# A nanobody against toluene-4-monooxygenase system protein D

A phenylalanine on a β-strand, flanked by glycine and alanine, marks this site on toluene-4-monooxygenase system protein D from Pseudomonadota. The binder was a 125-residue nanobody. No affinity measurements underlie this account, and both structures and outcomes are predictions.

Target sequence: MKAEDANANDFVGPIISRGEMSDAVKEAVEIDNPDREKRTEETAAYVRIEARGECIITFKTMSEILGRKFSIGELERNMPGFAGFIRTDSDQVRFVSNKRH

Starting nanobody: EVQLVESGGGLVEAGGSLRLSCVASGLTFSDYNMAWFRQVPGQEREFVSHIWARTGTPYYADSVKGRFTISRDNAKNAMYLQMNELKPDDTAVYYCAASVDYNYMVGDPDDYDFWGQGTQVTVSS

Backbone model:
Amino acid sequence: MKAEDANANDFVGPIISRGEMSDAVKEAVEIDNPDREKRTEETAAYVRIEARGECIITFKTMSEILGRKFSIGELERNMPGFAGFIRTDSDQVRFVSNKRH
Amino acid sequence: EVQLVESGGGLVEAGGSLRLSCVASGLTFSDYNMAWFRQVPGQEREFVSHIWARTGTPYYADSVKGRFTISRDNAKNAMYLQMNELKPDDTAVYYCAASVDYNYMVGDPDDYDFWGQGTQVTVSS
């Protein structure tokens, strides 16, 4: 009981409507979280994009992928949900498993 | 104690407009994700629109996108839903709801912590 619970599912990250934004976020999460275990779950309507413990999406990476300036509002307009806590900075958004940040 | 109070419902002809208001006490809107849901008797609550706490960025159900506009006024601790091009299918009780920013789907009523008592909107043909 305890060992697998100590490594229990702490995957965090956004849920993004299927389309250009979900494709870009999947790629950005791979680039911005190279040392973290990652997973995705796709449905007809959305893609759940997660990393273990913390999921970082930098606005620079998103802008490079999209070929245009990216802002947090563009993410939010396409984000029907998320796992974890959101922390928004001037240059990135993070999803974290720990409320203390 | 948190209270959410909706107002602005009524009877309107198809193609008309209404503006709903939600005023809160006991919470500050900029600290909560806020949403509008609607319900027809005998059906589950249906997601209508959502506004993100930190940014005020709106998010809409496909069925109302382009016709409804959610907004807020943090100074008045109020949220609004401007409903244009109303259809008979928009007839429902409209509820405002509030949630803290942790693990949720914007469209899942079970993820909201506080609810208003609702305001009736009736769209006649």

Numbering runs sequentially along each chain rather than by an antibody scheme. The phenylalanine was target F82, and the nanobody's CDR3 ran alongside it, making backbone hydrogen bonds to target P80, F82 and G84. CDR2 covered target E76 and R77 on the neighbouring helix. Each round altered the template, meaning the best design so far, and was judged against it.

## Around the target's phenylalanine

Round 1 made one change to the binder, W52->Q in CDR2, and predicted binding declined steeply. The tryptophan had rested against target E76, M79 and F82 and hydrogen-bonded to the E76 backbone. The variant could not be placed reliably. Glutamine can also donate a hydrogen bond, so the likelier loss was the broad indole surface.

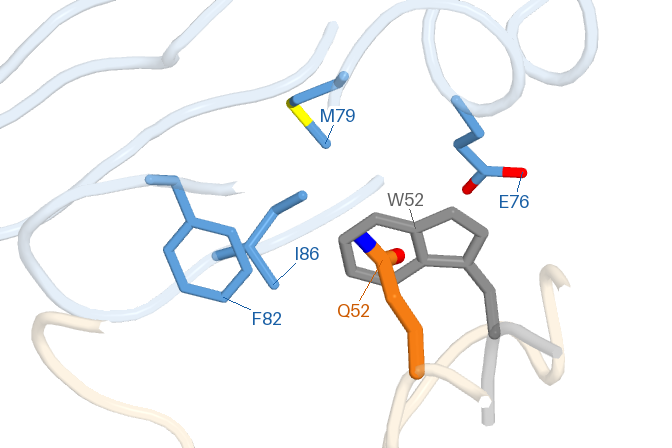
Binder W52->Q near target E76, M79, F82 and I86, with the old side chain gray, the new one orange and target residues blue. Only one of the repeated predictions is pictured each time, with dashes for its possible hydrogen bonds; the description keeps to bonds found in a majority of the models.

In round 2, D101->I in CDR3 was a step backward in predicted binding. The aspartate had leaned on target F82, and with isoleucine no dependable complex emerged. A hydrophobic partner seems natural for phenylalanine, but the branched side chain may have fitted the loop poorly.

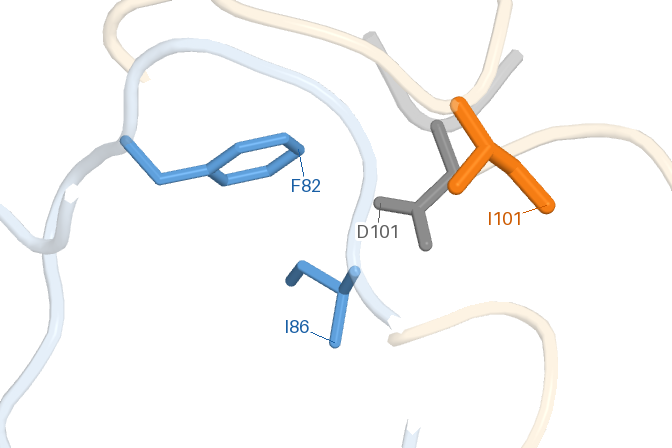
Binder D101->I near target F82 and I86.

Round 3 combined D101->L with M105->R, giving a much weaker predicted binder with no settled position. Besides altering the contact with target F82, this removed a methionine lying against target I15, Y46 and P80. That largely nonpolar patch would probably accept a charge badly, though either replacement could have contributed.

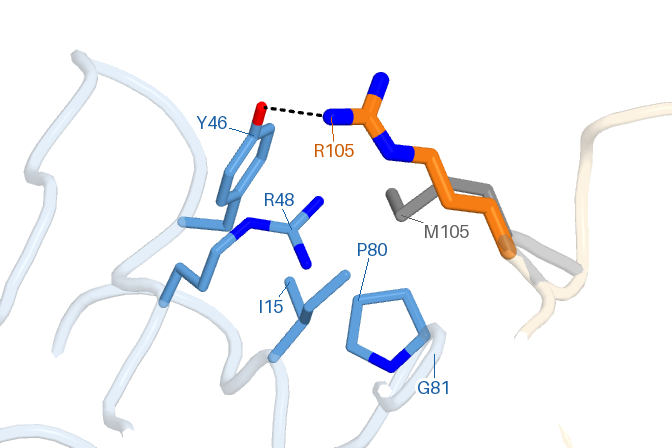
Binder M105->R near target I15, Y46, R48 and P80.

## The strand and the neighbouring helix

Y102->F, in round 4, appeared inconsequential for predicted binding and was not kept. The binder's tyrosine had touched target G84 and F85, and phenylalanine still met F85. The hydroxyl seemed to add little in this template.

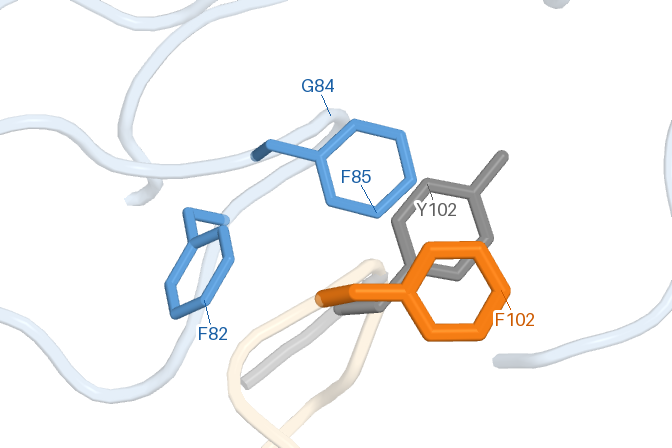
Binder Y102->F near target F82, G84 and F85.

Round 5 introduced T57->Y in CDR2, and the computed outcome was a large decline. Threonine had fitted against target G73, E76 and R77 while hydrogen-bonding to E76. The variant had no trustworthy placement, perhaps because a large ring could not fit so close to the helix.

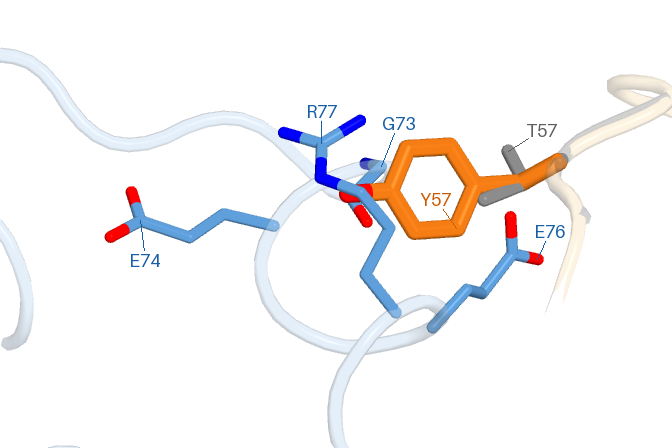
Binder T57->Y, superimposed on the earlier design's pose, near target G73, E76 and R77.

For modelled binding, Y59->W in round 6 was neither a gain nor a loss. Tryptophan retained the tyrosine's contacts with target R77 and P80, reached N78 and M79, and hydrogen-bonded to the E76 backbone. Binder R54 gained a salt bridge to target E76 and contact with I86, while binder T55 stopped packing against E76. The additional contacts brought no net advantage, and the tyrosine stayed.

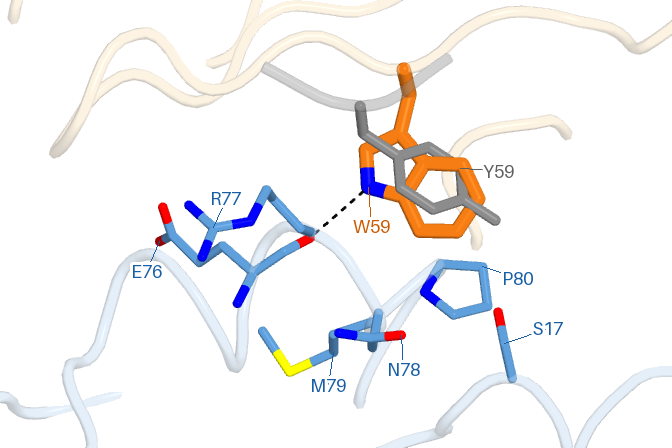
Binder Y59->W near target E76, R77, N78, M79 and P80.

The round 7 variant, Y59->F with Y102->D, was a weaker predicted binder than the template and could not be positioned with confidence. The first tyrosine had covered target R77 and P80, the second G84 and F85. Putting a carboxylate beside F85 was a plausible cost, but the missing hydroxyl at binder position 59 may also have mattered.

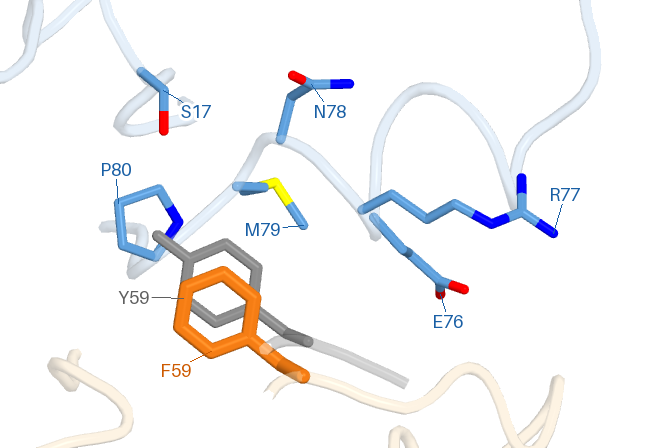
Binder Y59->F near target S17, R77 and P80.

In round 8, Y59->R with Y102->R appeared detrimental to computed binding, again leaving the complex uncertain. Flexible, positively charged chains replaced the rings that had met target R77, P80 and F85. Repulsion from R77 and lost aromatic packing were both possible causes.

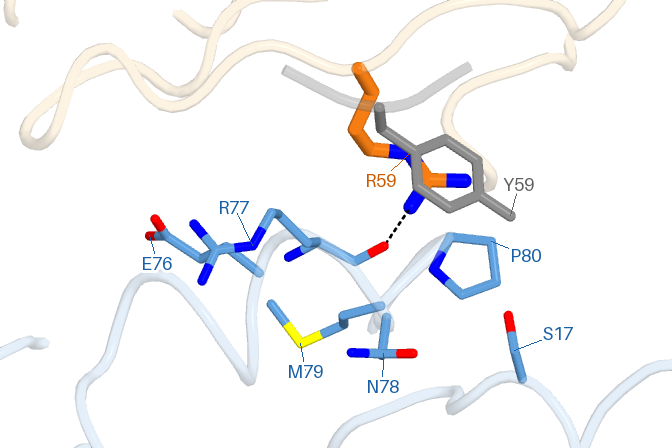
Binder Y59->R near target E76, R77 and P80.

## Beside the target's proline

Round 9 brought M105->H to CDR3, and predicted binding declined. No reliable arrangement replaced the methionine's contacts with target I15, Y46 and P80. Together with the earlier arginine variant, this suggested that the patch preferred a flexible, nonpolar side chain.

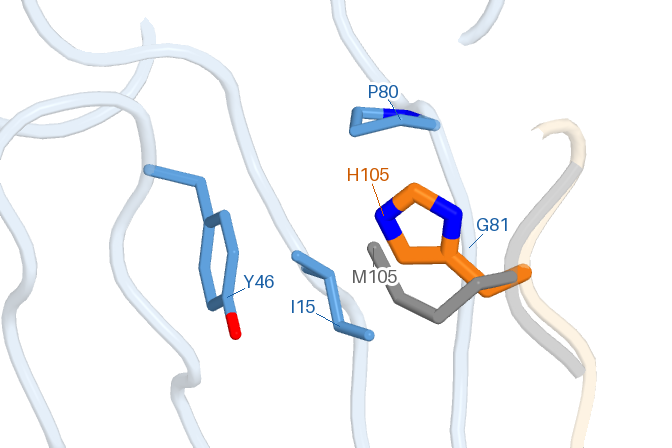
Binder M105->H near target I15, Y46 and P80.

In round 10, V106->M was a predicted improvement over the template and was carried forward. Like valine, methionine lay against target P80 and shared a backbone hydrogen bond with it, while binder N103 lost contact with target A83. The longer chain may have fitted the proline better, but the contacts did not explain the gain.

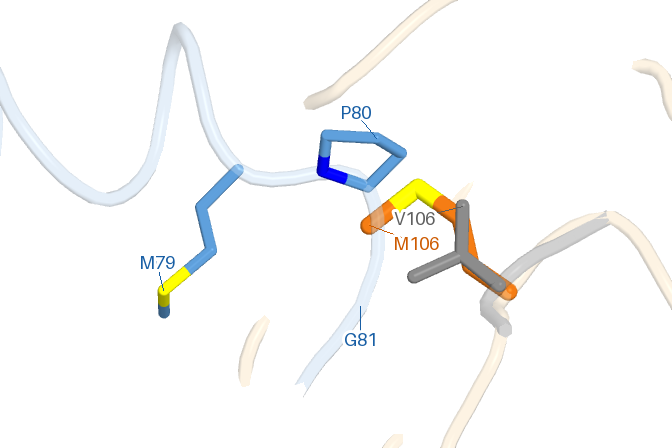
Binder V106->M near target M79, P80 and G81.

## Both loops across the strand and helix

Round 11 paired W52->R with Y104->N, producing a far weaker predicted binder whose placement was unresolved. Both original rings had touched target F82, and binder Y104 had also paired with its backbone. Surrounding that phenylalanine with polar side chains probably cost nonpolar packing, though the two effects could not be separated.

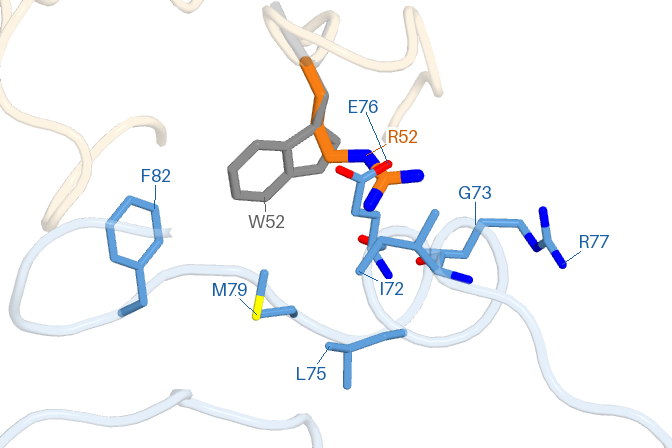
Binder W52->R, superimposed on the earlier design's pose, near target E76, M79 and F82.

V100->R with D101->G, in round 12, appeared beneficial to modelled binding, and both entered the template. Neither residue at binder position 100 held a consistent target contact. Where aspartate had pressed on target F82, glycine only grazed F82, G84 and F85. Greater loop freedom or the altered charge might have helped, but the contacts gave no clear reason, and neither replacement was tried alone.

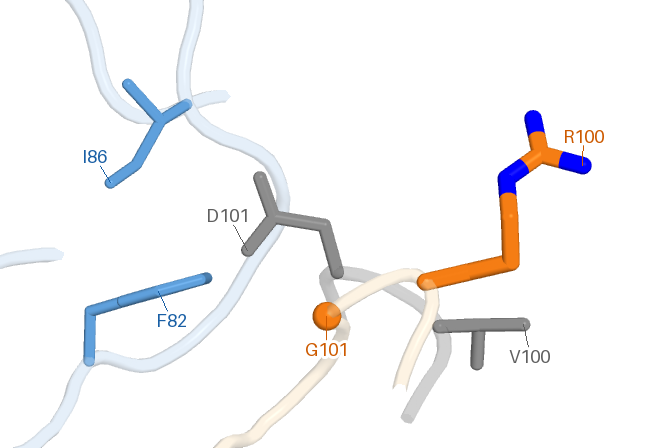
Binder D101->G and V100->R with target F82 and I86.

Round 13 applied Y59->N and Y104->V, and predicted binding improved, so both were kept. In the template, binder Y59 had touched target R77, N78 and P80 and hydrogen-bonded to S17. Asparagine instead bonded to the backbone of target E76 and R77, a good match for an amide at a helix end. Valine preserved both the packing and the backbone bond with target F82.

Nearby, binder Y102 gained a backbone bond with target G84, along with packing and a hydrogen bond to S97, while binder N103 lost a bond to the G84 backbone. The benefit may have come partly from this resettling of CDR3, and could not be assigned to either replacement.

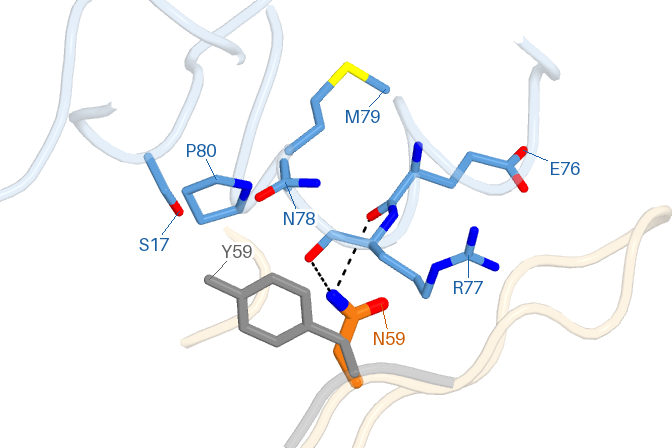
Binder Y59->N near target S17, E76, R77 and P80.

In round 14, T55->G with V104->R was a long step backward in computed binding. Glycine gave up the threonine's packing and hydrogen bond with target E76, whereas arginine kept the valine's interactions with F82. Binder W52 lost its bond to the E76 backbone, and binder Y102 its packing against target S97 and N98. New contacts from binder T57, R100 and N103, to target E76, F85 and F82 respectively, did not compensate. A loosened grip on E76 seemed a likely cause, although the arginine could also have disturbed CDR3.

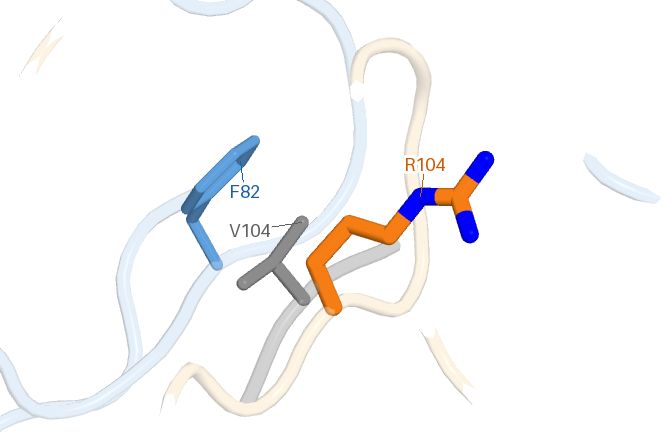
Binder V104->R beside target F82.

With G101->S and Y102->A, the round 15 variant was predicted to bind much more weakly than the template. Serine, like glycine, only brushed the target. The tyrosine had spread over target G84, F85, S97 and N98, hydrogen-bonding to G84 and S97, while alanine scarcely reached the strand. Binder N59 also lost its bond to target E76, though binder M105 gained contact with P80. Removal of the ring was the more obvious explanation, but serine may also have restricted the loop.

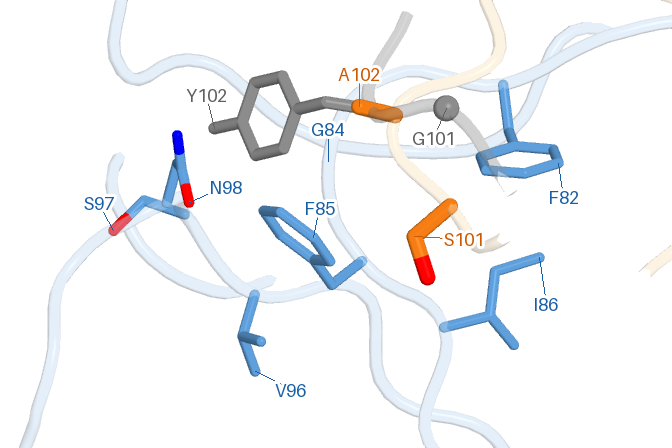
Binder Y102->A and G101->S near target F82, G84, F85, S97 and N98.

P58->A with N59->H, in round 16, appeared strongly detrimental to predicted binding. The proline's faint contact with target R77 disappeared, and histidine merely skimmed R77 where asparagine had bonded to the helix backbone. Binder Y102 lost its hydrogen bond to target S97, and binder N103 its contact with A83. Histidine may have lacked the amide's geometry, or the proline may have been holding CDR2 in shape.

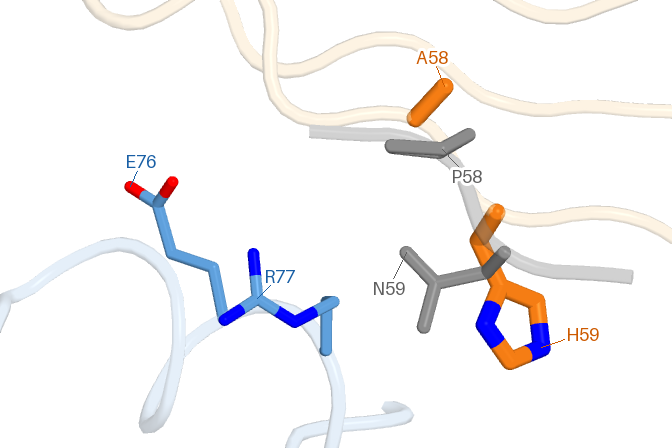
Binder N59->H and P58->A near target E76 and R77.

## The whole interface

The best design was the round 13 template, carrying Y59->N, V100->R, D101->G, Y104->V and V106->M. Its predicted binding was far better than that of the starting nanobody, with moderate confidence in the modelled interface.

Final nanobody: EVQLVESGGGLVEAGGSLRLSCVASGLTFSDYNMAWFRQVPGQEREFVSHIWARTGTPNYADSVKGRFTISRDNAKNAMYLQMNELKPDDTAVYYCAASRGYNVMMGDPDDYDFWGQGTQVTVSS

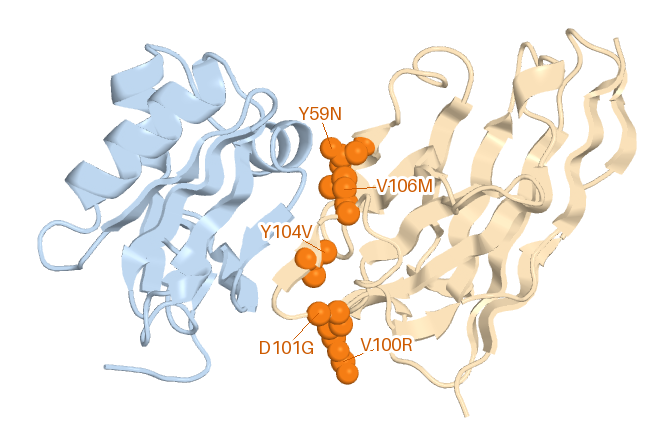
The final complex, with the target pale blue, the binder pale orange and side chains that differ from the start as orange spheres.

In CDR2, the predictions favored tryptophan at position 52, spanning target E76, M79, F82 and I86, and small hydrogen-bonding threonines at 55 and 57 against target E76. Binder position 59 accepted tyrosine or tryptophan, while the best design used asparagine to reach the helix backbone.

In CDR3, they favored backbone pairing with target P80, F82 and G84. Supporting it were an aromatic ring at binder position 102 against target F85, valine at 104 beside F82, and methionines at 105 and 106 against I15 and P80. Arginine at 100 and glycine at 101 were favored as a pair, as were the replacements at 59 and 104.

The predictions argued against polar replacements for binder W52 or M105, a bulky ring at 57, and branched hydrophobic side chains at 101. Variants that lost T55, P58 or the ring at 102 also fared poorly, although each carried a second replacement.